# Designing a minibinder for TsaE

The target is the tRNA threonylcarbamoyladenosine biosynthesis protein TsaE from Bacteroidota, possibly one domain of it: MKTIHITSQDELPDVAEAVIEALGRRTVVALRGEMGAGKTTLIREIAAQLGATDTVTSPTFAIVNQYKGKGNRRIHHFDFYRINDIREAYDFGYEEYFFSGDLCLVEWPEKIEQLLPENVMTVRITVDSDTARTFEID

The starting design is a 63-residue minibinder: NKELRKEVEKRFKSLKDYLLEKFEKLLAESKNKKEVYKLWNRVLERLYAFKRFVMDVIEELEQ

Computed backbone of the complex, before any changes:
């Protein structure tokens, strides 16, 4: 586990780099943190470092957005905030993404705990102050 | 070999669909639905890992 403290969003690229370096063979990243902790902002940085030029926003209604990175690498960005029944994820076909080998960046993984891969990577975001965050990369 | 990869994909989808049908019956009958979803997720993870392994072998043989 690696812990990174930042005091400004200007330092988010360092966090994104650390997440990418820590991935190894893992392809699903579970981002845990309260609303407004910076999950989507970190996802934007990760996608950008992987070469994506897409506009990165939380896919609250669509559940998933797809971005294209360098080398035609596919990146799937999930937001499960609005899921109330885990069956919705099964009906959506989550397994086609989580077990595809493509990178999956998942907001609100708490809504679908049973569906996370055994080797999921966890990033916990703690709000320390208005501008300070602590990232725990597992 | 494009044709072999297509056949593997077809057979994988057939197996997955068959097992999904059995999973739905188990889910409908179960008192512990969370555990059934968890077990099905483990099955799916293994199925996709096996398909990826088979596709890798095919690719190796084509070299």
């Amino acid at each position: 586990m690696k812990t990174i403290h930042i005091t400004s969003q200007d330092e988010l690229p360092d966090v994104a780099e650390a997440v990418i370096e820590a991935l190894g063979r893992r392809t699903v990243v579970a981002l845990r943190g309260e609303m407004g902790a910076g999950k989507t902002t970190l996802i934007r940085e990760i996608a950008a470092q992987l070469g994506a030029t897409d506009t990165v926003t939380s896919p609250t209604f669509a559940i998933v957005n797809q971005y294209k990175g360098k080398g035609n690498r596919r990146i799937h960005h999930f937001d499960f905030y609005r899921i109330n029944d885990i069956r919705e994820a099964y009906d959506f076909g989550y397994e086609e993404y989580f077990f595809s080998g493509d990178l999956c960046l998942v907001e609100w993984p708490e809504k679908i705990e049973q569906l996370l891969p055994e080797n999921v990577m966890t990033v916990r975001i703690t709000v320390d102050s208005d501008t300070a965050r602590t990232f725990e990369i597992d | 070999n494009k044709e072999l990869r297509k056949e593997v994909e077809k057979r994988f989808k057939s197996l997955k669909d068959y097992l999904l049908e059995k999973f739905e019956k188990l889910l409908a009958e179960s008192k512990n639905k969370k555990e059934v979803y968890k077990l099905w997720n483990r099955v799916l993870e293994r199925l996709y890992a096996f398909k990826r392994f088979v596709m890798d072998v095919i690719e190796e043989l084509e070299q």

The site is a largely helical stretch of the target, from I86 to N119. It offers nonpolar and aromatic surface at I86, Y90, Y94, F99, L115 and P117, bordered by the positive R87 and the acidic D91, E95, E96 and E118. The binder meets it with two helices, and helix 2 makes most of the contacts.

All structures and binding outcomes here are computed, not measured. Each round makes one replacement in the best design so far and is compared with that design.

## Round 1: L27W

The binder's L27, in helix 1, only grazes the target's R87. Is L27W likely to make the binder stickier toward the target?

Prediction: No, likely less sticky. The modelled complex is too uncertain to assign contacts to the tryptophan. Its large ring may be hard to accommodate here, but that is a guess. L27 stays.

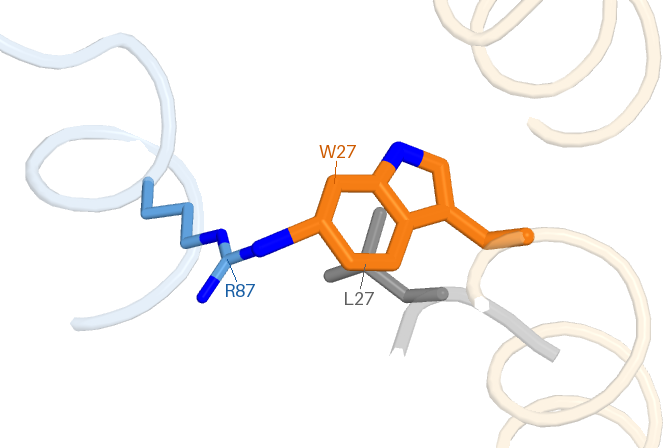
L27W near the target's R87, with the old side chain in gray, the new one in orange and target residues in blue. Each close-up shows one of several predicted models, with close polar atoms joined by dashes; the text follows the consensus of the predictions, so the two can differ.

## Round 2: Y37E

The binder's Y37, in helix 2, rests against the target's I86, R87 and Y90. Is Y37E positive, negative or null for affinity?

Prediction: Negative, most likely. Glutamate still touches Y90 and forms a hydrogen bond to the target's Q114, but leaves I86 and R87. The binder's N41 also loses its bond to the Q114 backbone. A flexible, charged side chain probably cannot cover this patch as tyrosine does, and Y37 is kept.

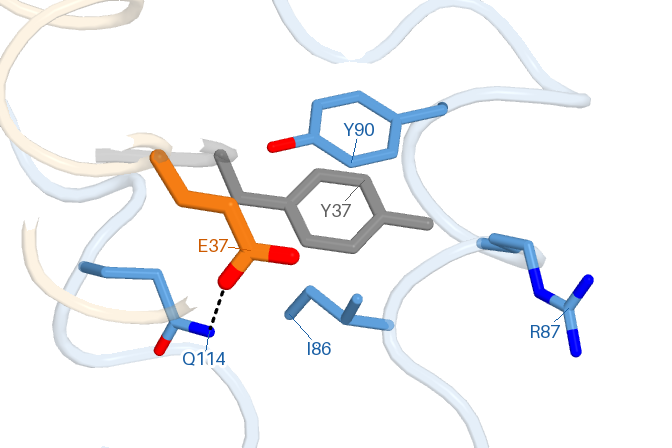
Y37E with the target's I86, R87, Y90 and Q114.

## Round 3: N41T

In helix 2, the binder's N41 touches the target's L115 and hydrogen-bonds to Y94 and the backbone of Q114, L115 and L116. How does N41T alter the interaction between binder and target?

Prediction: The interaction is enhanced. Threonine keeps the bonds to Y94 and the Q114 backbone, along with the L115 contact, while giving up the other backbone bonds. Fewer hydrogen bonds need not be a handicap: a compact side chain with both a hydroxyl and a methyl group may better suit this partly polar, partly greasy spot. N41T is carried forward.

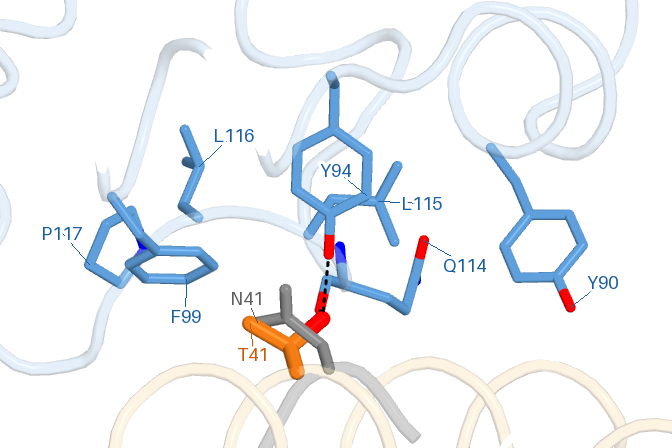
N41T among target residues including Y94, Q114, L115 and L116.

## Round 4: E45N

The binder's E45, in helix 2, lies against the target's F99 and P117 and hydrogen-bonds to the backbone of E118, close to that residue's own negative charge. Is E45N likely to give a stickier binder?

Prediction: No, likely less sticky. Asparagine retains only the F99 contact, and the binder's T41 loses its bond to the target's Y94. The shorter side chain apparently cannot reach the P117–E118 loop, which seems to cost more than removing the repulsion saves. E45 remains.

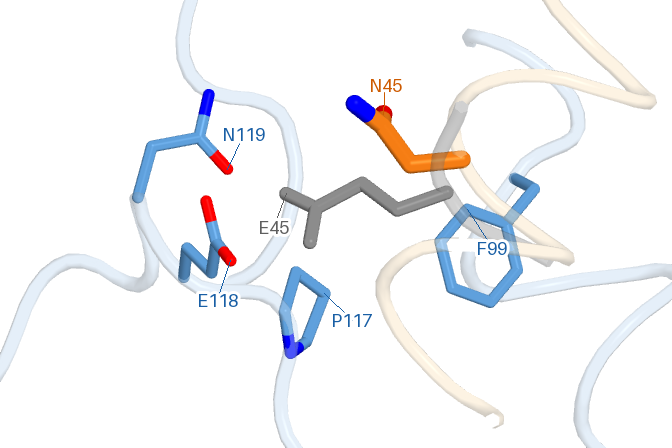
E45N beside the target's F99, P117, E118 and N119.

## Round 5: E24G

In helix 1, the binder's E24 forms a salt bridge with the target's R87 and both touches and hydrogen-bonds to Y90. Does E24G rate as positive, negative or null for affinity?

Prediction: Negative, most likely. Glycine makes no lasting contact with the target. Losing the polar side chain is a plausible cause, and glycine also tends to destabilize helices. The design keeps E24.

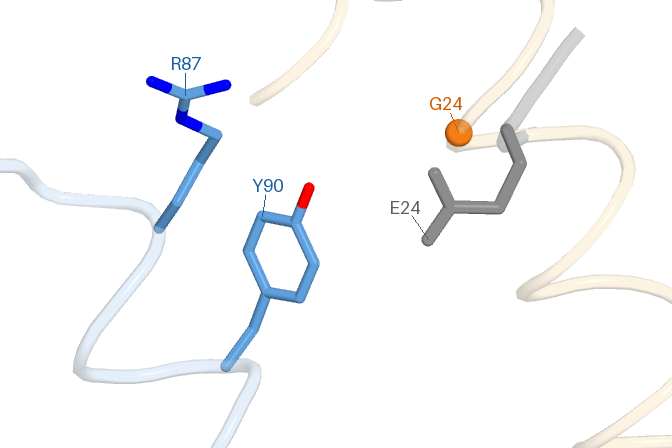
E24G opposite the target's R87 and Y90.

## Round 6: L20R

The binder's L20, in helix 1, leans on the target's Y90. What does L20R do to the interaction?

Prediction: The interaction is enhanced. Arginine still lies against Y90, and adds a hydrogen bond to its backbone and a salt bridge with the target's D91. The binder's L27 now reaches Y90 as F23 draws away from it, and T41 meets the target's F99. Arginine's long stem can probably stand in for leucine while its charged tip suits the acidic surroundings. L20R is carried forward.

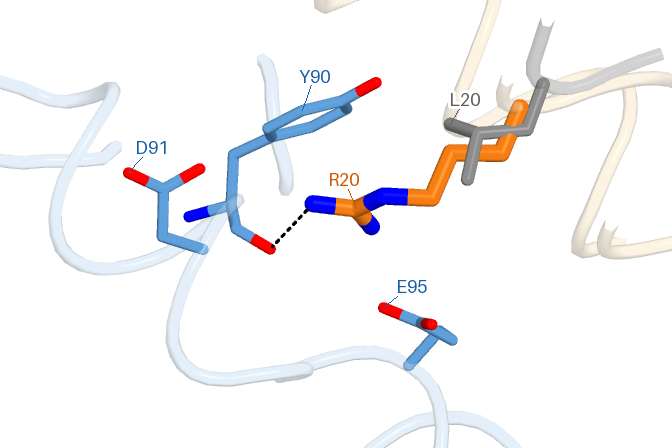
L20R with the target's Y90, D91 and E95.

## Round 7: F23T

The binder's F23, in helix 1, now has only marginal contact with the target's Y90. Is F23T likely to make the binder stickier?

Prediction: No, likely about unchanged. Threonine makes firmer contact with Y90, and the binder's W40 gains a hydrogen bond to the target's Y94. However, T41 loses its own bond to Y94, and R20 its salt bridge with D91. Gains and losses may roughly cancel, and F23 stays.

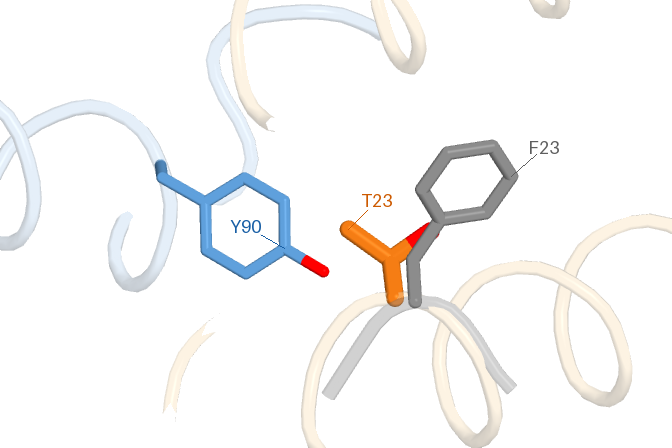
F23T next to the target's Y90.

## Round 8: W40F

In helix 2, the binder's W40 sits against the target's Y90 and Y94. Is W40F positive, negative or null for affinity?

Prediction: Positive, most likely. Phenylalanine keeps both tyrosine contacts and also touches the target's E95. The smaller ring may settle more snugly here, enough to outweigh the loss of the binder's R20 bridge to D91 and its E24 contacts with Y90. W40F is carried forward.

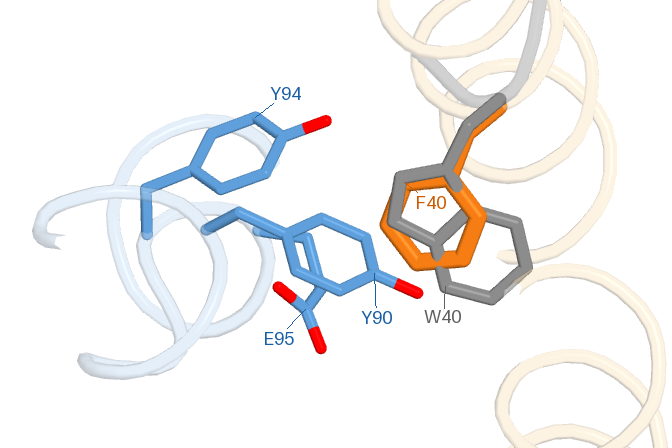
W40F against the target's Y90, Y94 and E95.

## Round 9: F23L

The binder's F23 still just brushes the target's Y90. How does F23L alter the interaction?

Prediction: The interaction is diminished. Leucine makes closer contact with Y90, but the binder's L27 loses its own. Threonine also reached Y90 without predicted benefit, so that contact seems to be worth little from this position. The exchange with L27 might account for the decline, and F23 is retained.

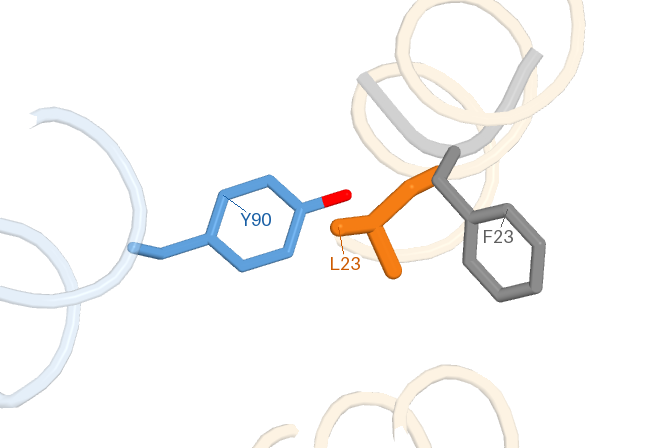
F23L next to the target's Y90.

## Round 10: Y37F

The binder's Y37 now covers the target's L115 as well as I86, R87 and Y90. Is Y37F, which removes only the hydroxyl, likely to make the binder stickier?

Prediction: No, likely less sticky. Phenylalanine touches the same residues, and the binder's E24 and Y48 even regain hydrogen bonds to the target's Y90 and E96, respectively. The contacts do not explain this result. Y37 stays.

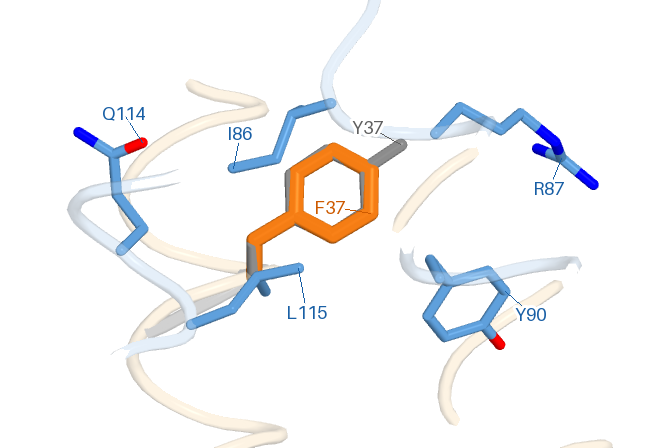
Y37F with the target's I86, R87, Y90, Q114 and L115.

## Round 11: E24F

The binder's E24 pairs with the target's R87 but also sits near the like-charged D91. Does E24F rate as positive, negative or null for affinity?

Prediction: Strongly negative, most likely. Phenylalanine lies against the target's Y90 in place of the salt bridge. The binder's L27 loses Y90, and Y37 moves off R87 and L115 toward Q114. A bulky nonpolar group seems to unsettle its neighbours at this charged edge, so E24 is kept.

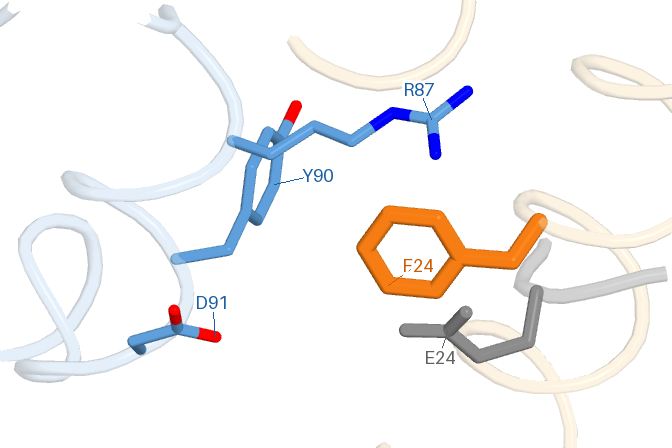
E24F near the target's R87, Y90 and D91.

## Round 12: T41I

The binder's T41 hydrogen-bonds to the target's Y94 and the Q114 backbone, and touches F99 and L115. What does T41I do to the interaction?

Prediction: The interaction is greatly diminished. Isoleucine holds only the L115 contact, and the binder's K34 and Y37 lose the target's Q114 and R87, respectively. Isoleucine is branched like threonine, but larger and unable to hydrogen-bond through its side chain. It probably leaves polar target groups covered and unpartnered. T41 remains.

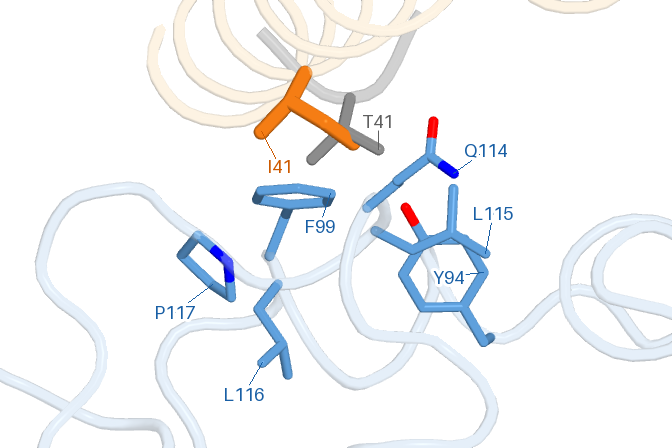
T41I among target residues including Y94, F99, Q114 and L115.

## Round 13: K34P

Near the start of helix 2, the binder's K34 touches the target's Q114. Is K34P likely to give a stickier binder?

Prediction: No, likely about unchanged. Proline keeps the Q114 contact, and the binder's N32 gains a hydrogen bond to the target's R87. Proline is often tolerated in the first turn of a helix, and the lysine's charge appears dispensable. With no clear gain, K34 stays.

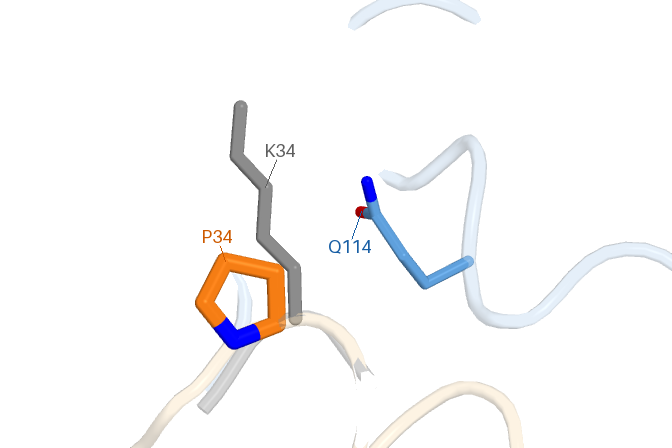
K34P beside the target's Q114.

## Round 14: E24N

The binder's E24 still bridges to the target's R87, with D91 close by. Is the uncharged replacement E24N positive, negative or null for affinity?

Prediction: Null, most likely. Asparagine trades the salt bridge for a hydrogen bond to the target's Y90 and removes the repulsion with D91. This suggests that a polar contact here matters more than the charge itself. E24 is retained.

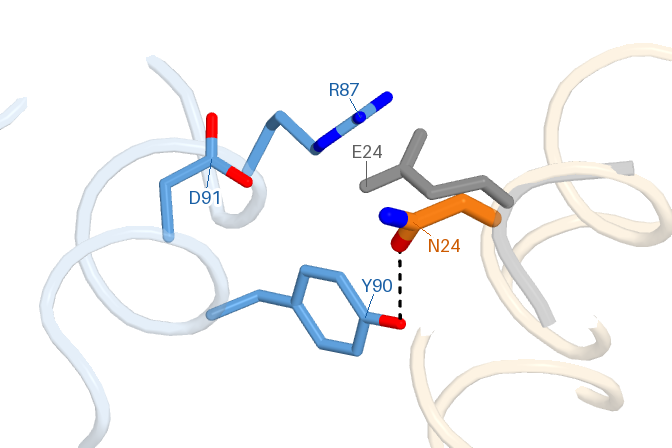
E24N near the target's R87, Y90 and D91.

## Round 15: E24M

Methionine is flexible like the binder's E24, but cannot form its salt bridge with the target's R87. How does E24M alter the interaction?

Prediction: The interaction is greatly diminished. Methionine rests on the target's Y90, while the binder's L27 loses Y90, Y37 loses R87 and K38 loses Q114. The resemblance to E24F suggests that even an unbranched nonpolar chain competes for space around Y90 without supplying a polar contact. E24 stays.

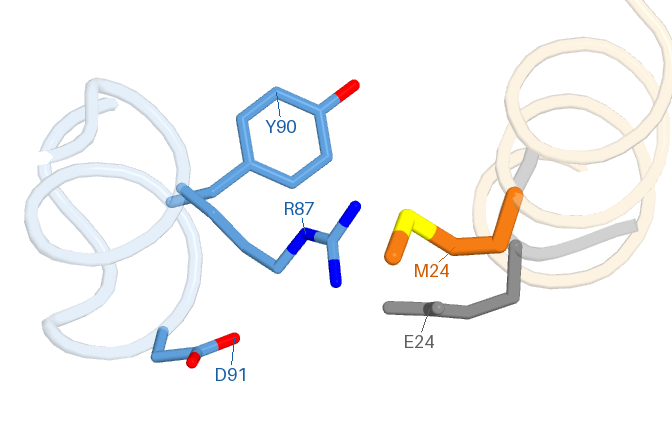
E24M near the target's R87, Y90 and D91.

## Round 16: E24I

Isoleucine would put a branched, nonpolar side chain where the binder's E24 pairs with the target's R87. Is E24I likely to make the binder stickier?

Prediction: No, likely less sticky. Isoleucine touches both R87 and Y90 but bonds to neither, and the binder's L27 again loses Y90. The predicted penalty is milder than for phenylalanine or methionine, perhaps because Y37 keeps its contacts. E24 is kept.

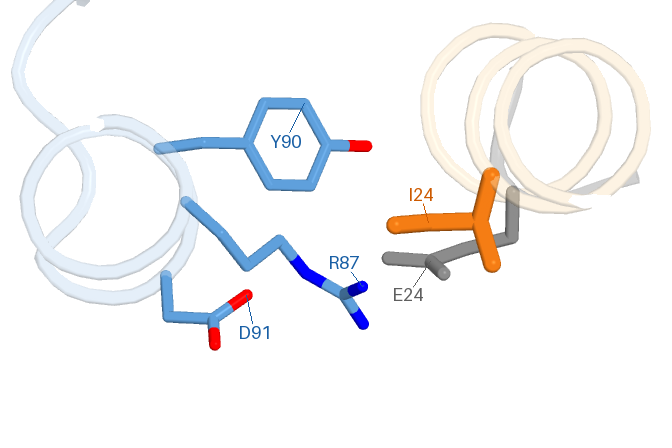
E24I near the target's R87, Y90 and D91.

## Round 17: Y48R

In helix 2, the binder's Y48 lies across the target's E95 and F99, with the acidic E96 nearby. Does Y48R rate as positive, negative or null for affinity?

Prediction: Strongly negative, most likely. Arginine forms a salt bridge with E96, hydrogen-bonds to the backbone of E96 and F99, and touches E95 and S100. But the binder shifts on the target: its K16 loses the bridge to E96, and its R20 loses the bonds to E95 and the Y90 backbone. The new contacts seem to come at the expense of the wider fit, which the tyrosine ring may help to set. Y48 stays.

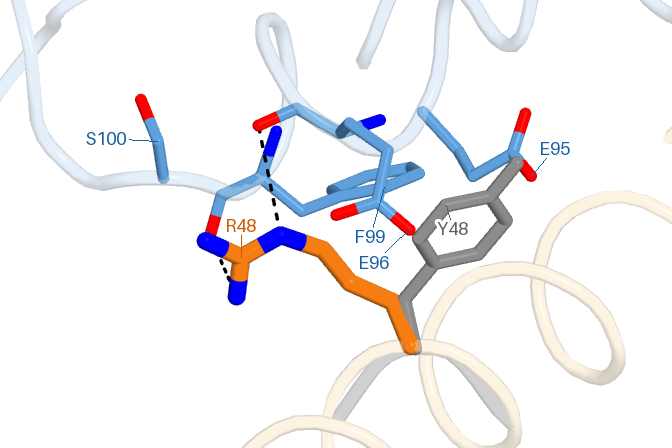
Y48R with the target's E95, E96, F99 and S100, the old binder laid onto the new pose.

## The best design overall

The best design comes from round 8 and combines L20R, W40F and N41T: NKELRKEVEKRFKSLKDYLREKFEKLLAESKNKKEVYKLFTRVLERLYAFKRFVMDVIEELEQ

It is predicted to bind far better than the starting design, and its interface is modelled with confidence.

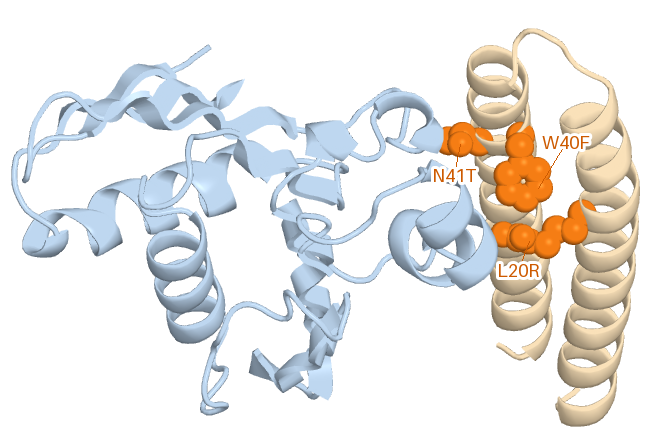
The whole final complex, with the target in pale blue, the binder in pale orange and the side chains that differ from the start as orange spheres.

## What this target wants from a binder

The predictions favor a well-fitted core on the binder's helix 2. Tyrosine is preferred at 37, over the target's I86, R87, Y90 and L115, and phenylalanine at 40, against Y90 and Y94. Position 41 is best served by a small polar side chain, threonine, that can bond to Y94 and the Q114 backbone. The long E45 reaches the target's P117–E118 loop, and Y48 covers E95 and F99 alongside the binder's L44, which is untested.

On helix 1, the predictions favor arginine at 20, which in the final model lies along the target's Y90, bonds to its backbone and pairs with E95. Position 24 prefers a polar partner for R87 or Y90, with glutamate and asparagine about equal. Positions 23 and 34 offer no predicted gain, though they tolerate threonine and proline, respectively.

The models argue most strongly against phenylalanine or methionine at 24, isoleucine at 41 and arginine at 48. They also disfavor glycine or isoleucine at 24, leucine at 23, tryptophan at 27, asparagine at 45 and either replacement tried for Y37. A new contact is worth judging by what it does to the rest of the interface, especially around the target's Y90.